The target was a bacterial DUF4357 domain-containing protein.

Target sequence: MRNGQGIYANYKGRTYQAAVYSTGIIRLRGKKYLTPTAAAMSIVDSRTRNGWTFWMYKDGKGNLVPLKKLRK

Starting antibody Fv, with heavy (HC) and light (LC) chains each numbered sequentially: VH: EVQLQQPGPVLVKPGASVRMSCKASGYTFTRYNMNWVKQSHGKSLEWIGIIDPKFGYTKYNQKFKGKATLTVDTSSSTAYMELNSLTSEDSAVYYCTRDNYSDDSQGSLGYWGQGTSVTVSS VL: DVVLTQTPLSLPVNIGDQASISCKSTKSLLGYDGYTFLDWYLQKPGQSPQLLIYLVSKRASGVPDRFSGSGSGTDFTLKISRVEAEDLGVYYCFQDDDPPTFGSGTKLEIK

Predicted starting complex, target first:
């Protein structure tokens, strides 16, 4: 996984864009979140939102797939 | 207006633990990550770790896993670092430092405490 | 870990001189998003480090325009067009990958 990989989420009719780094760190709206879940909860204000399924990336075919598929 | 207040010098014995504070003011404490940095005498700076005070998540430099523990008390807007099993190699100045503004400054260390000098003497 | 090697380690200058400090990284700092998180910090004698430059070339608030940063990939440079007494101290480059690391430091001092 390359640092700065673009990731996306749709929530309540708005698309949010962020970048993911090899450590699982997310940069969203100028802030560094230590986990994808922390970044997701900054948007949905929920303790139960799983960031690994909330955030999507574009695969080699251009399809949006959940971020968890980049985890190995 | 942003201030990070750290205690003055401490002298500790080998094998002991020390917990040092970083009292934040002038901003909403839970909105910004807090980093800790070690500076050995006249030497390079080493990043120790980072804590998200809203959610309690931490990440550590592998070199400091098991040595340093980062916590926060959000009710007092205070971050803490504890160092255990102190040796002379832990003698250093320790800084807390907060991330910069959210615009385009993305993760830069824009605000620093004055540092706490820790001396481990035999 | 990413190692940042600064040259020179000591840079003696006269007031009014130009100064140039190099920072070289063991791997490219260019992200897929086009960002390069490389900062420069100054630690004046007896003080905490202070941010000078972020994102390679952007000056932090209150930093005079005699400071400029440049570079890409693995090679970065901080320049001071006319050194003043208040510029003396140790300069560190910094990169924000895992783990974040500081450069070896360059001491700017009077001849």

All structures and binding outcomes described here were computational predictions, not measurements.

The first variant, HC Y32W/D52Q with LC F37Y, was predicted to destabilize the complex severely. In the starting design, HC Tyr32 grazed target Lys31, HC Asp52 lay against target Leu34, and LC Phe37 rested on target Tyr21 and Arg27. Each substitution added bulk, which may have crowded these sites, but the model could not place the variant reliably and no single cause could be identified.

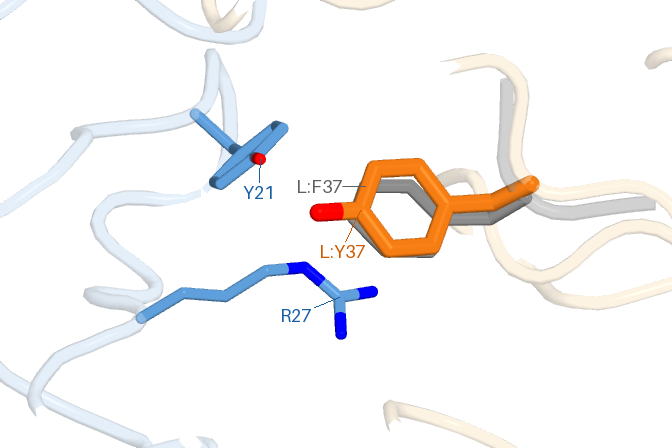
LC F37Y beside target Tyr21 and Arg27, superposed on the earlier pose, with the old side chain gray, the new one orange and target residues blue. Each close-up shows one of several predicted models, with close polar atoms joined by dashes; some don't hold up in repeat predictions, and the text doesn't count them.

HC D99E/S102R with LC Y32D was expected to help, and this variant became the incumbent. HC Asp99 had only brushed target Lys32, whereas the longer glutamate formed a salt bridge with it. In CDR-L1, LC Asp32 gave up the tyrosine's contact with target Gln5 but gained a salt bridge to Arg2, still touching Gly4 and hydrogen bonding to Asn3 through the backbone. HC Arg102 made no lasting contact. Charge pairing with this basic target plausibly contributed, although no substitution was isolated.

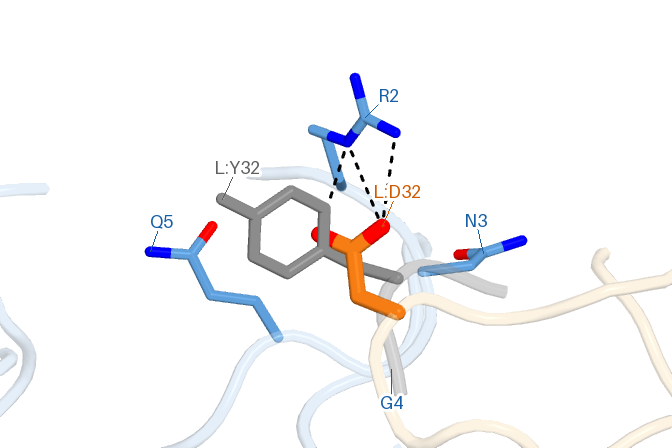
LC Y32D with target Arg2, Asn3, Gly4 and Gln5.

A variant carrying HC N33E/E99D/D104G was far less likely to bind, by the model, and yielded no dependable structure. In the incumbent, HC Asn33 hydrogen bonded to the backbone of target Lys32, HC Glu99 paired with its side chain, and HC Asp104 had no consistent partner. Glutamate lacks asparagine's amide donor and aspartate has less reach than glutamate, so both links to that lysine may have suffered.

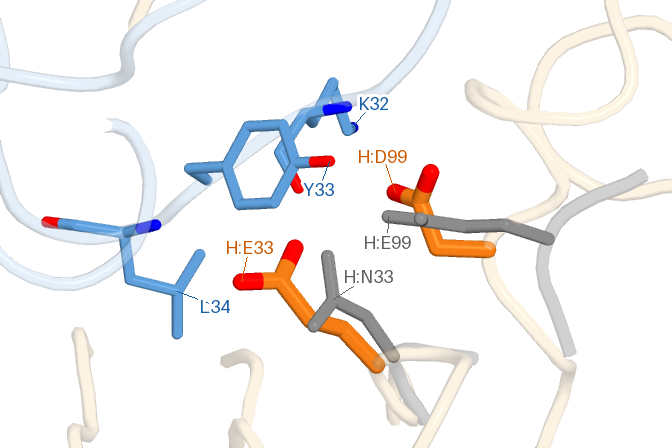
HC N33E/E99D near target Lys32, Tyr33 and Leu34, superposed on the earlier pose.

LC D96N alone was expected to hurt. This CDR-L3 aspartate had formed salt bridges with target Arg27 and Lys32. Asparagine retained a backbone hydrogen bond to Arg27 and hydrogen bonded to Lys32, but the ion pairs were gone. Because the two side chains are almost identical in shape, the result suggested that the negative charge itself mattered.

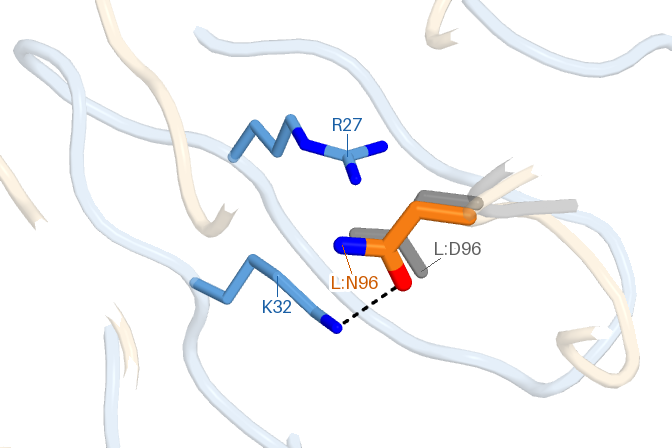
LC D96N with target Arg27 and Lys32.

Combining HC Y57N with LC F37H/D96I was predicted to be strongly destabilizing. HC Tyr57 had covered target Leu34, Thr35 and Ala38, and asparagine offered much less surface. The variant also made the ring at LC 37 smaller and more polar, and put a hydrocarbon where LC Asp96 had met the target's positive charges. With no reliable pose, these possible costs could not be separated.

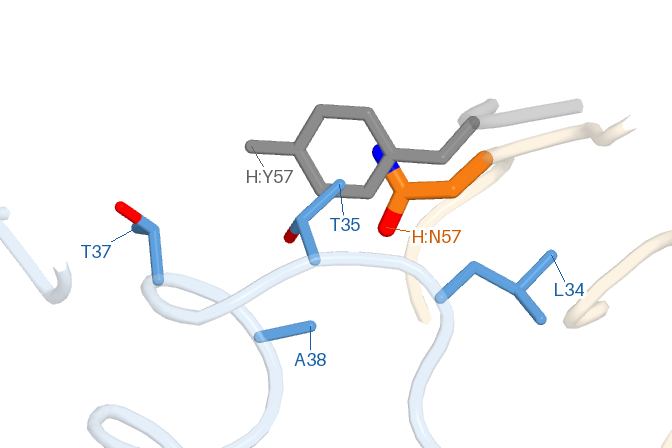
HC Y57N with target Leu34, Thr35, Thr37 and Ala38.

LC G31R left the predicted stability essentially unchanged, and the incumbent was retained. Where glycine had just reached target Asn3, arginine extended across Asn3, Gly4 and Tyr21 and hydrogen bonded to the backbone of Val20. However, LC Asp33 and LC Phe37 both lost contact with target Tyr21, and LC Asp96 lost its backbone hydrogen bond to target Arg27. The gains and losses appeared to cancel.

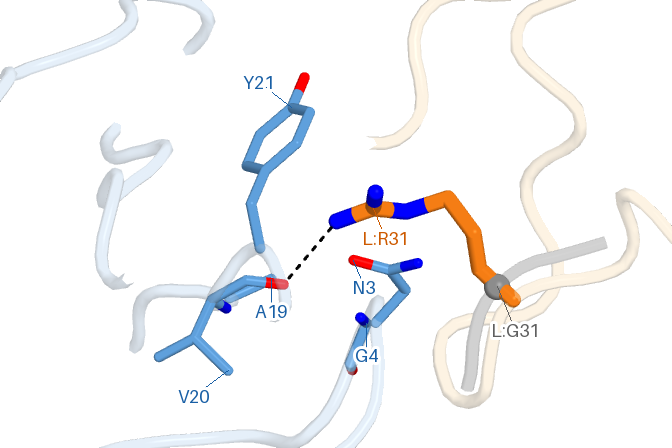
LC G31R with target Asn3, Gly4, Ala19, Val20 and Tyr21.

The model rated HC Y101R with LC K27L/F37S much less likely to bind and found no convincing arrangement for it. HC Tyr101, in CDR-H3, had lain against target Gly30 and Lys31 and hydrogen bonded to the backbone of Lys32, so arginine would have brought positive charge toward those lysines. Serine removed the aromatic surface at LC 37, while LC Lys27 had been only marginally in contact with target Asn3. The first of these effects, the second or both could have been responsible.

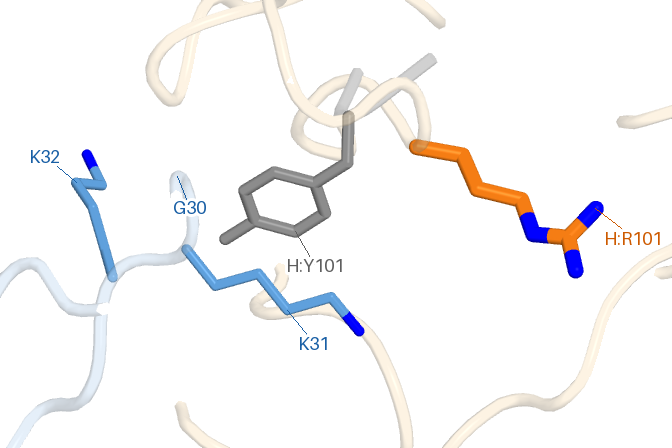
HC Y101R near target Gly30, Lys31 and Lys32, superposed on the earlier pose.

HC I50F/F55L/K59L, all in CDR-H2, was expected to hurt considerably. HC Phe50 added target Lys32 to the isoleucine's contact with Leu34, and HC Leu55 kept target Ala38 but exchanged Met41 for Tyr33. HC Leu59 still touched target Ile25 and Leu34, but lost Gly24 and could not reproduce the lysine's hydrogen bonds to the backbone of Thr23 and Leu34. Nearby, HC Asp52 left target Leu34 for a salt bridge with Lys31, and HC Tyr57 lost target Thr35. The loop seemed to have shifted, with new contacts failing to compensate for the old.

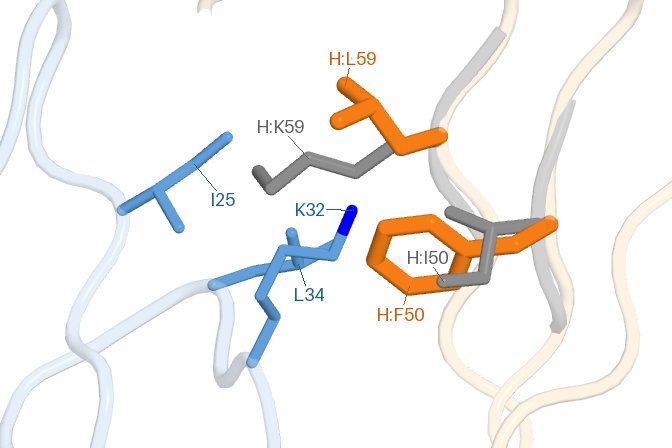
HC K59L/I50F with target Ile25, Lys32 and Leu34, the old binder superposed on the new pose.

The single substitution LC Y35S was predicted to destabilize the complex. Neither tyrosine nor serine engaged the target consistently, and the only contact lost was between LC Asp33 and target Ala19. The contacts explained little here, though the ring may have supported the conformation of CDR-L1.

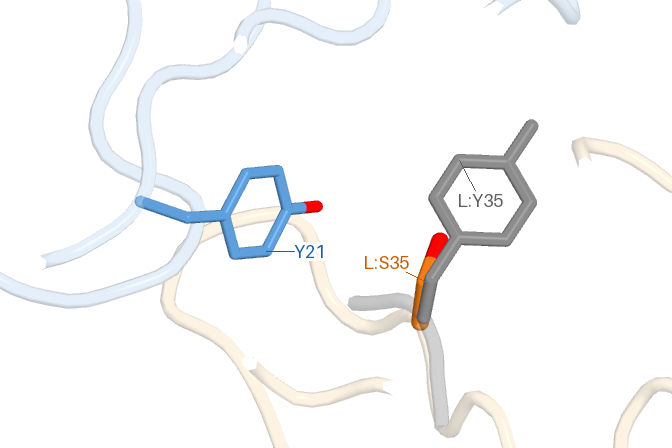
LC Y35S with target Tyr21.

With LC F37M, binding became far less likely, by the model. Methionine still reached target Arg27 but no longer met Tyr21, and LC Asp96 lost its backbone hydrogen bond to target Arg27. A flat, rigid ring can lie against both an aromatic neighbor and a guanidinium group, and a flexible hydrophobic chain was apparently a poor replacement. Similar losses had been tolerated with LC G31R, perhaps because that arginine supplied contacts of its own.

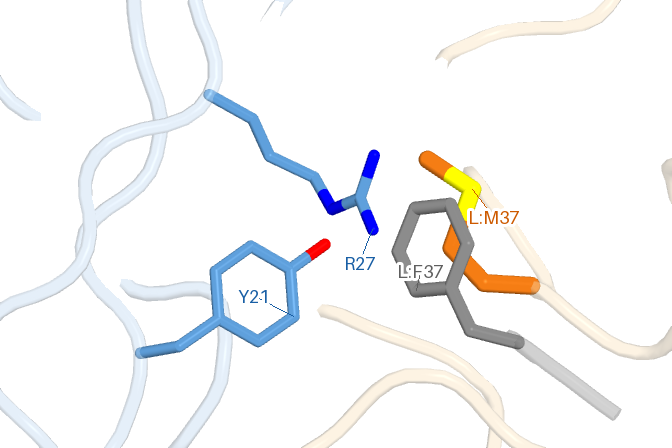
LC F37M with target Tyr21 and Arg27.

HC Y57Q was expected neither to help nor to hurt, and was not carried forward. Glutamine lost the tyrosine's contact with target Ala38 but stayed against Leu34 and Thr35, adding a hydrogen bond to the latter. LC Asp98 also gained hydrogen bonds to target Thr23. Polar interactions therefore seemed able to make up for the ring at this position.

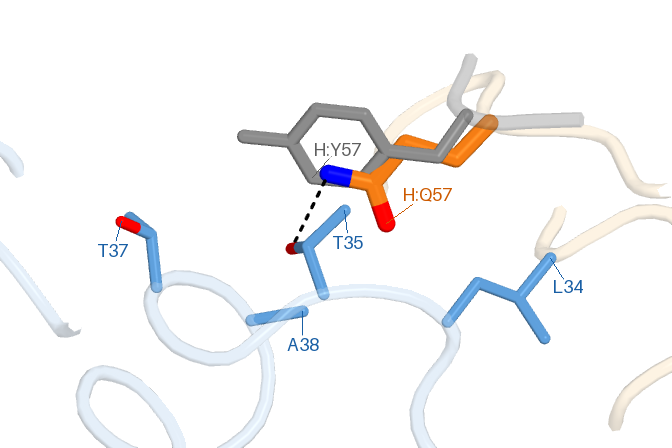
HC Y57Q with target Leu34, Thr35, Thr37 and Ala38.

LC P99H was predicted to stabilize the complex and gave a new incumbent. Proline had made no persistent contact, whereas histidine settled against target Thr23, which LC Asp98 ceased to touch. LC Asp97 gained a backbone hydrogen bond to target Asn3, and HC Asn33 reached target Leu34. The longer side chain, or a backbone freed from proline's constraint, may have improved the fit of CDR-L3. The gain came despite loss of the salt bridge between HC Glu99 and target Lys32.

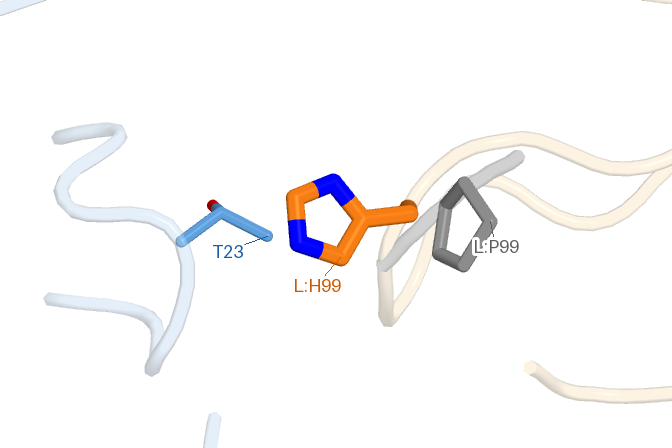
LC P99H with target Thr23.

HC E99D/N100D with LC D32A was about as likely to bind as the incumbent, by the model, and did not replace it. Either acid at HC 99 now only skimmed target Lys32, and HC 100 had no stable partner in either form. LC Ala32 lost the salt bridge to target Arg2 but preserved the backbone hydrogen bond to Asn3 and touched Arg2, Gly4 and Gln5. LC Leu30 gained a backbone hydrogen bond to target Arg2, while HC Lys59 and HC Tyr101 lost target Ile25 and Gly30, respectively. The salt bridge thus appeared dispensable in this combination.

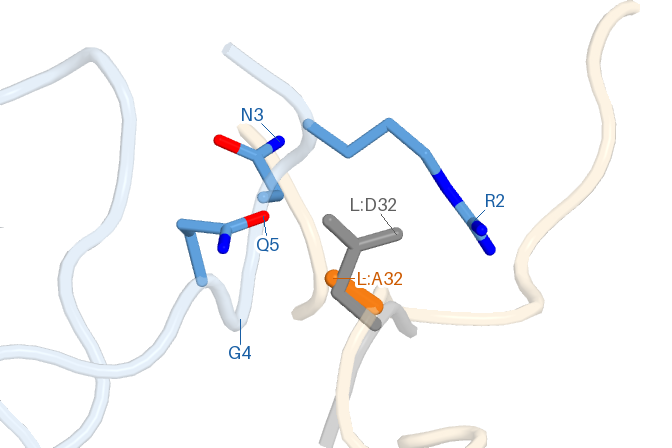
LC D32A with target Arg2, Asn3, Gly4 and Gln5.

For HC N33E with LC G31S/D32Y, the prediction was a large destabilization, with no trustworthy pose. The variant replaced the amide bonded to the backbone of target Lys32, enlarged a glycine near target Asn3 and removed the acid paired with target Arg2. The starting design had accommodated LC Tyr32, and LC 31 had tolerated arginine, so suspicion fell on HC N33E. It had appeared in another poorly placed variant but was never tested alone.

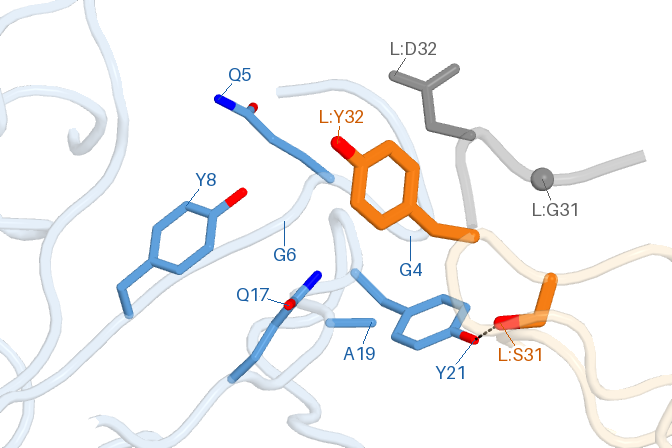
LC D32Y/G31S with target Gly4, Gln5, Gly6, Tyr8, Gln17, Ala19 and Tyr21.

HC F55L with LC D97N/P100Q was expected to help, and the substitutions were kept. HC Leu55 touched target Ala38 and Met41 as phenylalanine had, and LC Asn97 preserved the backbone hydrogen bond to target Asn3. Unlike the proline, LC Gln100 lightly contacted target Thr23 and Ile25, and LC His99 gained a backbone hydrogen bond to target Ser22, although HC Lys59 lost target Ile25. Removing another proline may have let CDR-L3 fit more closely, but the credit could not be assigned. The result also suggested that leucine at HC 55 had not, by itself, caused the earlier CDR-H2 setback.

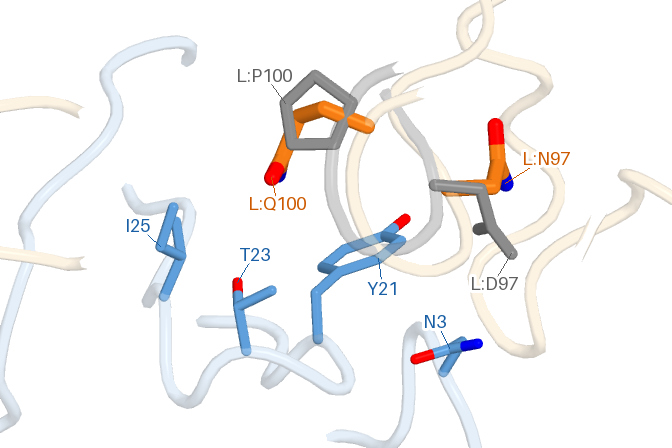
LC D97N/P100Q with target Asn3, Tyr21, Thr23 and Ile25.

This variant was the best overall, with a confidently modelled interface and a far greater predicted likelihood of binding than the starting design. It carried HC F55L/D99E/S102R and LC Y32D/D97N/P99H/P100Q.

Final sequence: VH: EVQLQQPGPVLVKPGASVRMSCKASGYTFTRYNMNWVKQSHGKSLEWIGIIDPKLGYTKYNQKFKGKATLTVDTSSSTAYMELNSLTSEDSAVYYCTRENYRDDSQGSLGYWGQGTSVTVSS VL: DVVLTQTPLSLPVNIGDQASISCKSTKSLLGDDGYTFLDWYLQKPGQSPQLLIYLVSKRASGVPDRFSGSGSGTDFTLKISRVEAEDLGVYYCFQDNDHQTFGSGTKLEIK

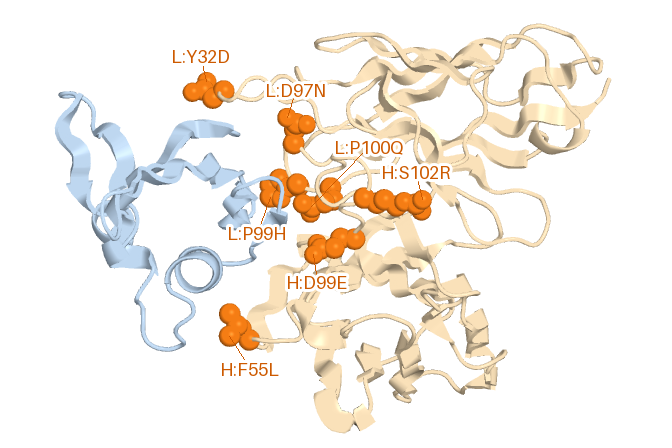
The final complex, with the target pale blue, the binder pale orange and side chains differing from the start as orange spheres.

Taken together, the predictions favored a binder organized around target Arg27, with phenylalanine at LC 37 spanning it and Tyr21, and aspartate at LC 96 pairing with it and Lys32. They also favored histidine over proline at LC 99, beside target Ser22 and Thr23. At target Arg2 to Gly4, the favored design used backbone hydrogen bonds from LC 32, 33 and 97, with latitude in the side chains at LC 31 and 32.

In the heavy chain, the best designs covered target Leu34, Ala38 and Met41 with hydrophobic residues at HC 50 and 55 and tyrosine at HC 57, where glutamine was also tolerated. They bonded to the target backbone through HC Asn33, Lys59 and Tyr101, although the evidence for keeping these came only from combined substitutions. The predictions argued most directly against neutralizing LC Asp96, exchanging the ring of LC Phe37 for a flexible chain, or trimming LC Tyr35, even though that tyrosine made no sustained contact with the target.